Target, the flagellar basal-body rod protein FlgB from Parvularcula: MLPNPSLLGLASAMARHAGHVHAVTADNVARADMRGAKAKEAARFGDALRGEPLQAKESRNPISLDSQLVRMAQNAGRHDAAITVWTKTLDLMRLAAGSPR

Starting binder, a 93-residue minibinder: DDDAEELDEEADEIEDIVDEIYAKVKKKKRKKKGGKKGKSKSEKIIEQKADLILLVVKFFRLTKEDDGDDEEDILENLEDLKSKAEEIKEELE

Here is the predicted structure of the unmutated complex.
Amino acid sequence: MLPNPSLLGLASAMARHAGHVHAVTADNVARADMRGAKAKEAARFGDALRGEPLQAKESRNPISLDSQLVRMAQNAGRHDAAITVWTKTLDLMRLAAGSPR
Amino acid sequence: DDDAEELDEEADEIEDIVDEIYAKVKKKKRKKKGGKKGKSKSEKIIEQKADLILLVVKFFRLTKEDDGDDEEDILENLEDLKSKAEEIKEELE
Repeated sequence: MLPNPSLLGLASAMARHAGHVHAVTADNVARADMRGAKAKEAARFGDALRGEPLQAKESRNPISLDSQLVRMAQNAGRHDAAITVWTKTLDLMRLAAGSPR
Repeated sequence: DDDAEELDEEADEIEDIVDEIYAKVKKKKRKKKGGKKGKSKSEKIIEQKADLILLVVKFFRLTKEDDGDDEEDILENLEDLKSKAEEIKEELE
């Protein structure tokens, strides 16, 4: 019996989405000084769960640097949690496979 | 009836189930007799699953604070996670 394959898929979706959100917010921050630049919006987490491509969409909203920086900081916590889930899922698989050493 | 409140309630329920899992593992450990001290492989596996469930709940608590459209997807995943926690609890008895 595999130690919960759905958790491994979930961990992958969590990491993919957190990385995607980071890339989108970083791009917005980099463009925040450009006249007329519009904020890109990250794909939904549900898309990552279903294995959908994660594509940013350009919105009609101007870029709020403060909002993007807050989002980036919040997403750092999500990314750390995702990495930890992924590594612990691998440790669980090693444990379930009967590797006492 | 607020979506954020519903997410917190679901997360709290899952954490309560996980607390029961830890308590059952601790109780079984105390009742073990004989020359083997320490955790069995199956106890380690159960504790690791419980640890994982708590980490996923933490991720979702952080995600719900992001003002997006993800709340329905989060609730679906929390329901699935709760079902998994209940399965683990049943396996202990």

The site on FlgB was largely helical. It included a mostly nonpolar stretch from G77 to L95, interrupted by charged residues such as R78 and K88, along with L7, L10 and M14 near the N-terminus and a patch comprising R44, F45, G46 and R50. The starting binder laid its second helix along the long stretch, while acidic residues in its third helix met the R44 patch.

All structures and effects on binding described here were computed, reflecting how a structure prediction model judged the interface, and none was measured. At each step, a script made substitutions in the best binder so far, the incumbent, and the variant was compared with it.

## Step 1: L62V and K84R

Binder L62, in helix 2, rested against target G77 and R78, and binder K84, in helix 3, lay against target N4. With L62V and K84R together, predicted affinity decreased, and the starting design remained the incumbent. V62 touched only R78, while R84 hydrogen-bonded to target N4 and S6. The shorter valine may have covered the surface less well, although the two effects were not separated.

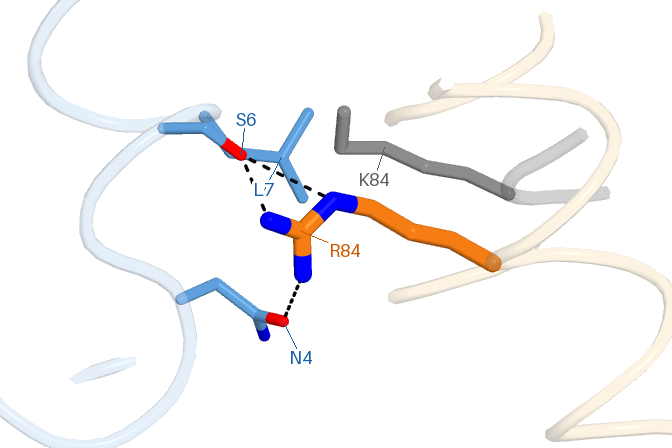
K84R near target N4, S6 and L7, with the old side chain in gray, the new one in orange and target residues in blue, as in all the close-ups. Here and below, any dashes link polar atoms that lie close in one sampled model; the discussion ignores those that don't recur across predictions.

## Step 2: T63I and K84R

K84R was next paired with T63I, which replaced a helix 2 threonine hydrogen-bonded to target R78. The pair was predicted to be tolerated, and the incumbent stayed. I63 packed against target F45 and R78, and binder D66 gained a salt bridge to R78, but binder L52, L55 and L62 each lost some packing. Gains and losses may have cancelled. The result also hinted that L62V had been the costlier part of step 1.

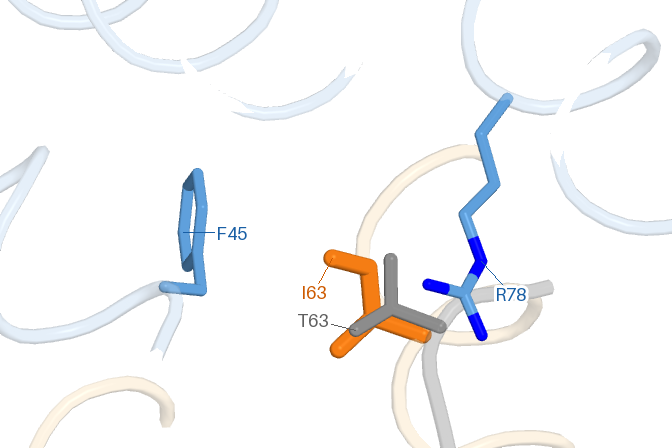
T63I beside target F45 and R78.

## Step 3: L55Y and F59L

Both positions lay in helix 2, where L55 contacted target T84, V85 and K88, and F59 sat among target M14, F45, R78 and A82. Combining L55Y with F59L was predicted to be damaging, and neither was kept. The variant could not be placed reliably on the target. Tyrosine may have crowded the first site, or leucine underfilled the second.

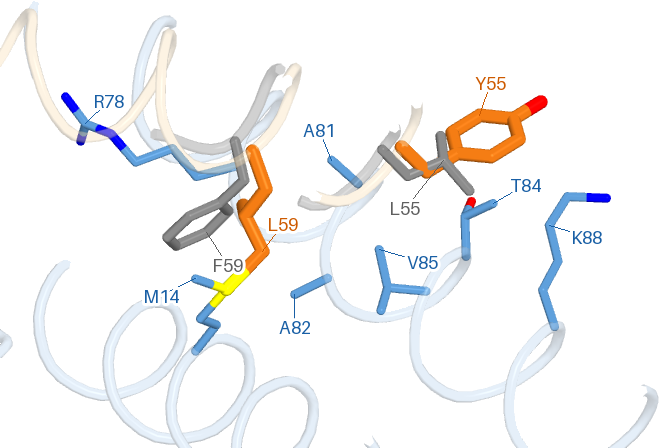
L55Y and F59L among target M14, R78, T84, V85 and K88.

## Step 4: D69E

Binder D69, in helix 3, lay against target R44 and formed a salt bridge with it. Lengthening it through D69E left predicted affinity essentially unchanged, so the incumbent stood. E69 only grazed R44, and binder D70 lost its packing against target F45. The salt bridge therefore seemed to contribute little, as is common for ion pairs that compete with water.

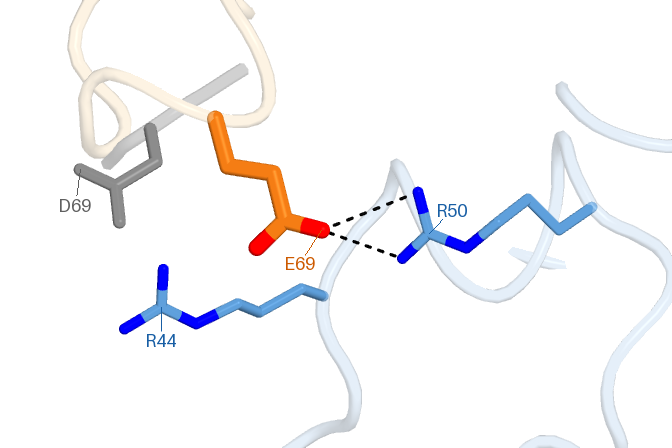
D69E near target R44 and R50, with the old binder superimposed on the new pose.

## Step 5: Q48L

Q48L altered a helix 2 glutamine that made only glancing contact with target K88, L92 and L95. Predicted affinity increased, and this variant became the incumbent. L48 packed against target K88, D91 and L92. Leucine suits a helix and can lie against both another leucine and the hydrocarbon stem of a lysine, so it probably extended the nonpolar face where the amide had offered little.

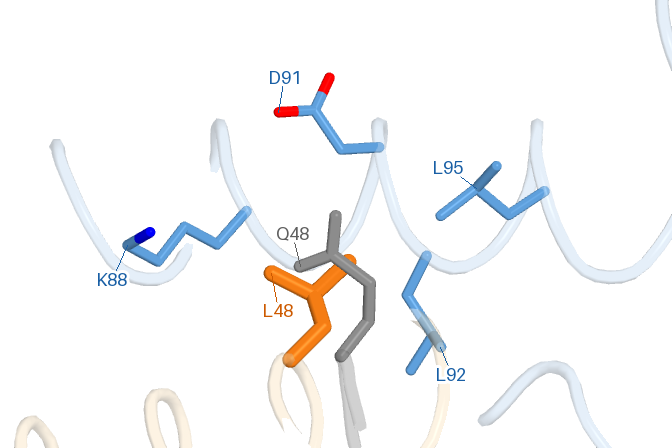
Q48L facing target K88, D91, L92 and L95.

## Step 6: T63L and E71L

T63L removed the binder hydroxyl near target R78, to which T63 was hydrogen-bonded, and E71L changed a helix 3 residue with no persistent target contact. Together they lowered predicted affinity and were discarded. L63 packed against target F45 and R78, L71 still made no steady contact, and R78 gained polar interactions with binder D66 and the backbone of L62. These contacts did not explain the decrease, which could have come from either substitution.

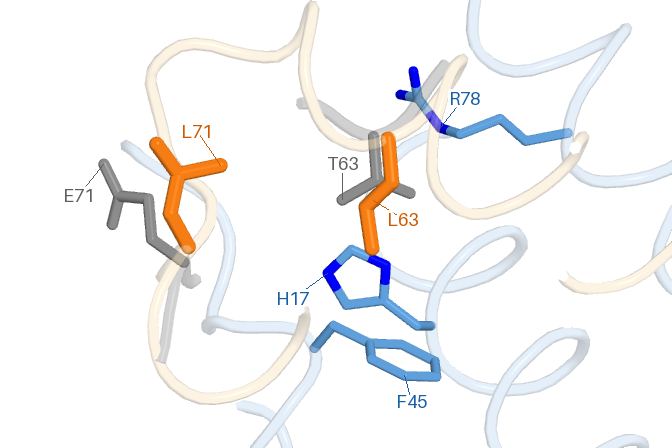
T63L and E71L with target H17, F45 and R78.

## Step 7: K41R

Binder K41, in helix 2, lay against target L95 and hydrogen-bonded to its backbone. K41R made no appreciable difference to predicted affinity and was not adopted. R41 instead rested against target G98. One long, flexible, positive side chain apparently served about as well as the other at this end of the site.

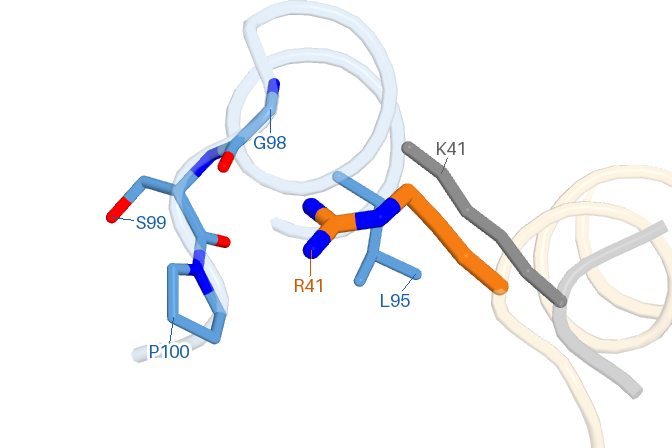
K41R near target L95, G98, S99 and P100.

## Step 8: V56I

In the incumbent, V56 of helix 2 contacted target L10 and V85. The substitution V56I was predicted to be advantageous and was carried forward. I56 kept those partners and also reached target M14, while binder T63 gained packing against target F45. Isoleucine retains the branching of valine and adds one carbon, which probably filled spare room between the target's nonpolar side chains.

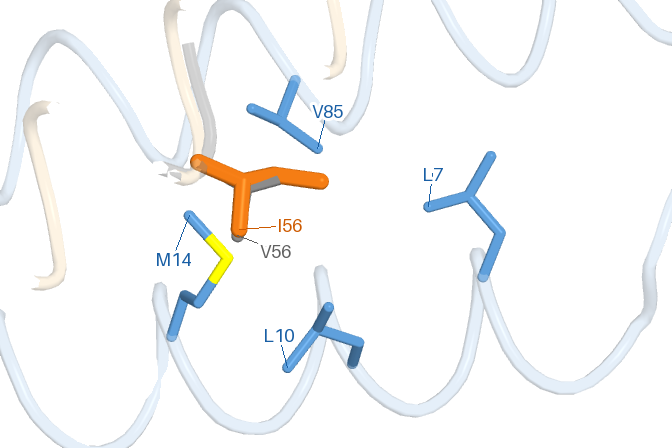
V56I among target L7, L10, M14 and V85.

## Step 9: D70N

Binder D70, in helix 3, packed against target R44 and F45 and hydrogen-bonded to the backbone of target F45 and G46. D70N caused a large decrease in predicted affinity and was rejected. No dependable pose emerged. Because asparagine is nearly the same size as aspartate, the carboxylate itself probably mattered. Target F45 and G46 begin a helix, where exposed backbone NH groups make good partners for a negative charge.

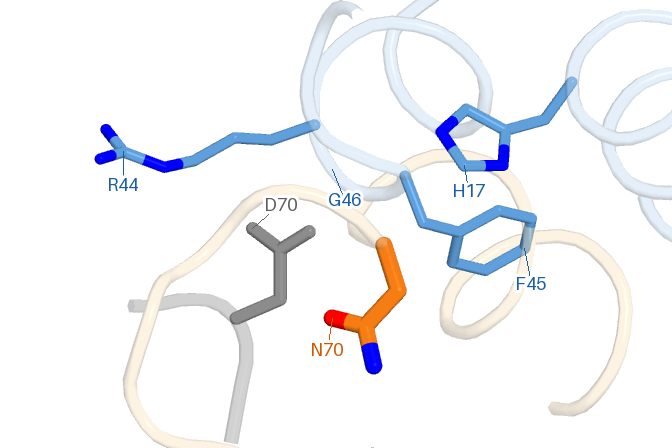
D70N near target R44, F45 and G46, with the variant superimposed on the earlier design's pose.

## Step 10: K24L

K24L changed a residue in helix 1 that had no lasting contact with FlgB. It was predicted to be tolerated, leaving the incumbent in place. L24 likewise stayed clear of the target, and although binder T63 lost its packing against target F45, this had no evident cost. A leucine so far from the site presumably had little to offer the interface.

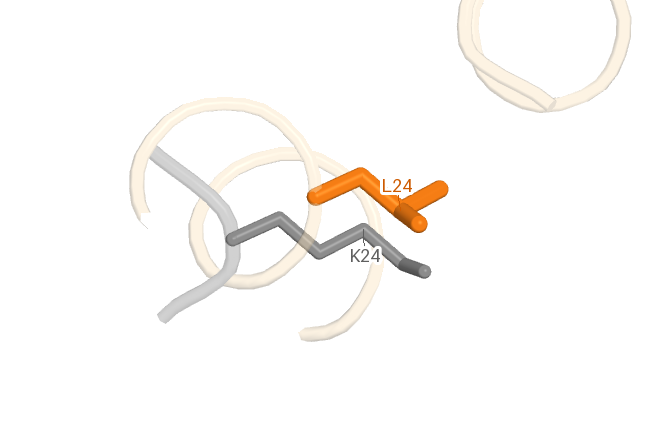
K24L, with no target residue close enough to be drawn.

## Step 11: I74L

Binder I74, in helix 3, also lacked a steady partner on the target. Predicted affinity was about the same after I74L, and isoleucine was retained. L74 did reach target F45, but binder F59, F60 and D70 already lay around that ring, so further coverage may have added little.

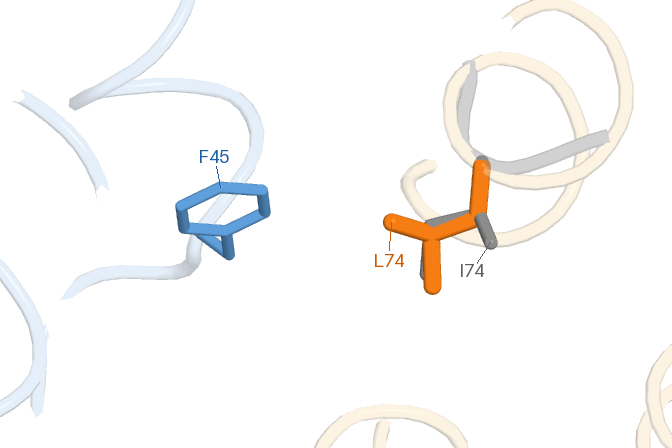
I74L beside target F45.

## Step 12: K49P and L62I

In helix 2, K49 lay against target L92, and L62 against target G77 and R78. The combination of K49P and L62I was predicted to be severely damaging and was dropped. P49 still touched L92, but I62 lost G77. Binder I45 lost target L92, binder L48 lost target K88, and a salt bridge between binder D66 and target R71 disappeared. Proline cannot donate a backbone hydrogen bond and may have distorted the helix, consistent with the losses beside it, though L62I could also have contributed.

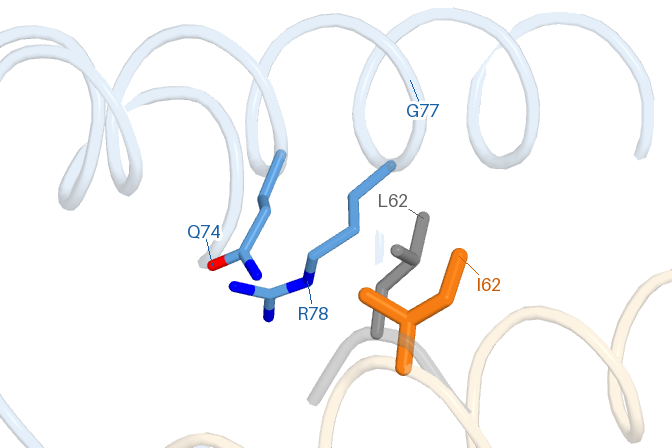
L62I near target Q74, G77 and R78.

## Step 13: K41R and L52I

K41R returned, again replacing the lysine at target L95, this time with L52I at a helix 2 position that contacted target V85, K88 and T89. The pair increased predicted affinity, and both substitutions entered the incumbent. R41 packed against L95 and hydrogen-bonded to the backbone of target L95 and G98. I52 contacted target L7 and K88, while binder T63 lost its packing on target F45 and binder D69 its salt bridge to target R44. Since K41R alone had been neutral in an earlier background, the reach of isoleucine toward L7 was a plausible cause, but L52I was never tested alone.

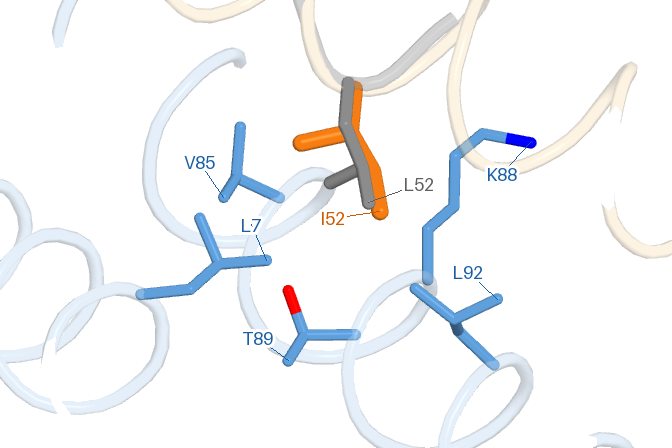
L52I among target L7, V85, K88, T89 and L92.

## Step 14: D69E

By now binder D69 only brushed target R44, and D69E was tried in this new setting. It was predicted to be tolerated and was not kept. E69 formed a salt bridge with R44, as did binder D67. Losing such a bridge in step 4 and gaining one here had equally little effect, suggesting that this ion pairing was dispensable.

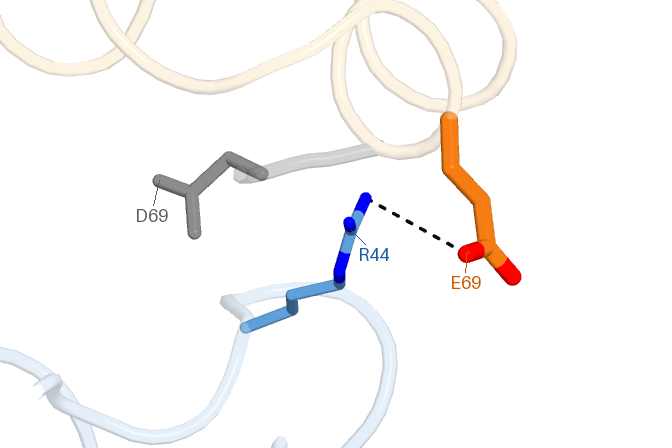
D69E beside target R44, with the old binder superimposed on the new pose.

## Step 15: F59G

F59G removed the helix 2 ring that sat among target M14, F45 and R78. Predicted affinity decreased sharply, and the incumbent was unchanged. The variant had no trustworthy placement on FlgB. Glycine would leave a cavity where separate segments of the target met the phenylalanine, and its flexibility could also weaken the binder helix.

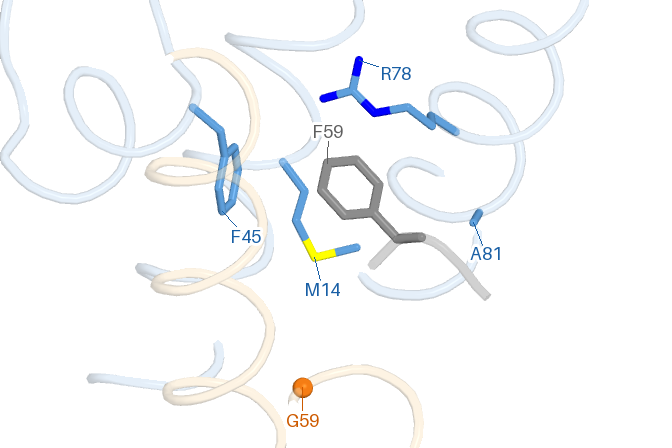
F59G among target M14, F45, R78 and A81, with the variant superimposed on the earlier design's pose.

## Step 16: F59Y and N77I

F59Y added a hydroxyl to the same ring, and N77I replaced a helix 3 asparagine that lightly touched target L10 and L49. This variant was predicted to be highly damaging and was set aside. Again the binder could not be positioned with confidence. A hydroxyl may have fitted poorly in the largely nonpolar pocket, in keeping with the decreases that accompanied the other replacements of F59, but the share due to N77I remained unknown.

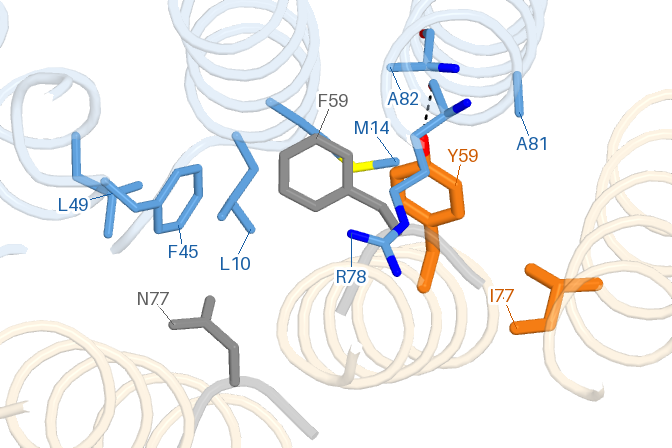
F59Y and N77I near target L10, M14, F45, L49 and R78.

## Step 17: G68E

Binder G68, in helix 3, made only marginal contact with target R44. G68E had no clear effect on predicted affinity, so glycine stayed. E68 found no steady partner on the target. Placing an acid in the neighborhood of an arginine was evidently not enough to create a useful interaction.

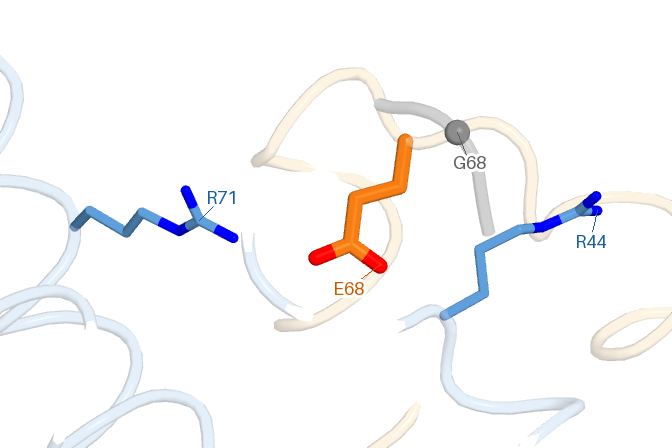
G68E near target R44 and R71.

## Step 18: I45L and D66E

Binder I45 packed against target L92 and L95, while D66, at the far end of helix 2, skimmed target R71, Q74 and R78. I45L with D66E was predicted to be tolerated but did not displace the incumbent. L45 added contact with target A96, and E66 lay against R71 and formed a salt bridge with R78. Both substitutions preserved the chemistry of their positions, and the added contacts may have been too peripheral to matter.

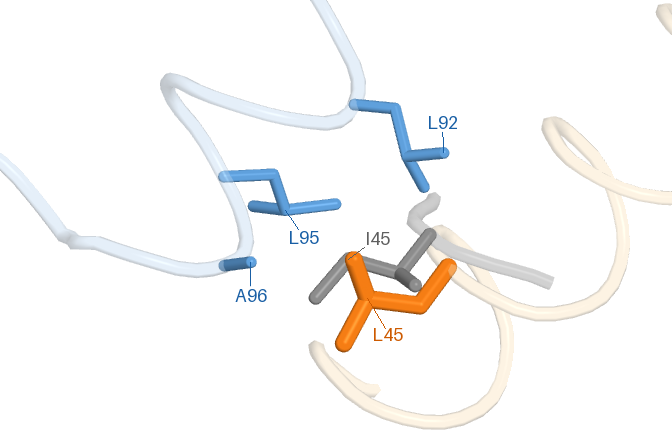
I45L against target L92, L95 and A96.

## Step 19: N77V and K84M

In helix 3, N77 was just within reach of target L10 and L49, and K84 just within reach of target M1. With N77V and K84M, predicted affinity increased, and the variant became the incumbent. V77 packed against L10, M84 lightly touched target L2 and L7, and binder D73 gained contact with target G46. Nonpolar side chains probably suited these leucine-rich surroundings better than an amide and a charge, although neither substitution could be credited separately.

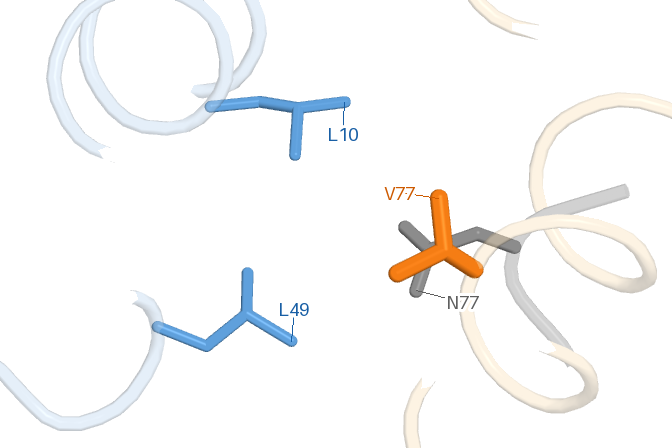
N77V near target L10 and L49.

## The resulting design

The best design overall had this sequence: DDDAEELDEEADEIEDIVDEIYAKVKKKKRKKKGGKKGKSRSEKIIELKADIILLIVKFFRLTKEDDGDDEEDILEVLEDLKSMAEEIKEELE

It carried K41R, Q48L, L52I, V56I, N77V and K84M. Its predicted affinity was much higher than that of the starting binder, and its interface was modelled with confidence.

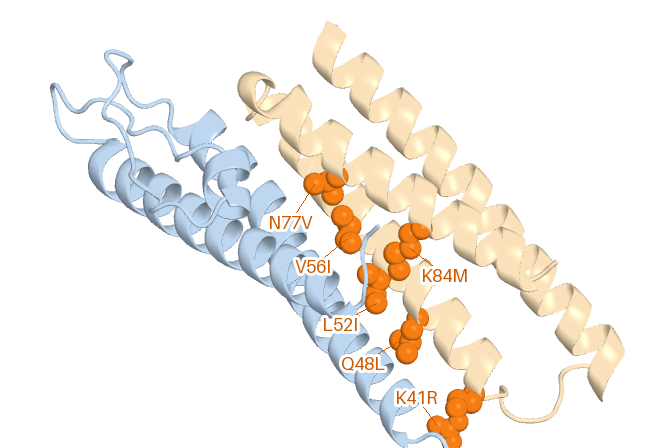
The final complex, with the target in pale blue, the binder in pale orange and the side chains that differ from the start as orange spheres.

## What FlgB asks of a binder

The predictions favored a continuous nonpolar face on binder helix 2. Positions 45, 48, 52, 55 and 56 carried leucine or isoleucine along the target surface from L95 to A81, with I52 and I56 also reaching target L7, L10 and M14. The best isolated evidence was for leucine at 48 and isoleucine at 56. Arginine at 41, isoleucine at 52, valine at 77 and methionine at 84 were favored only as members of pairs.

Two binder residues appeared especially important to preserve: phenylalanine at 59, among target M14, F45 and R78, and aspartate at 70, against the backbone of target F45 and G46. Leucine at 62 and threonine at 63 were reasonable choices beside target R78, although isoleucine at 63 was tolerated in one pairing.

The predictions argued against removing the ring at 59 or the charge at 70 and, less directly, against other replacements at 59, branching next to the backbone at 62, and proline within helix 2. Extra salt bridges around the rim brought no predicted gain. They favored instead well-fitted nonpolar side chains where the binder had only just reached the target's hydrophobic surface.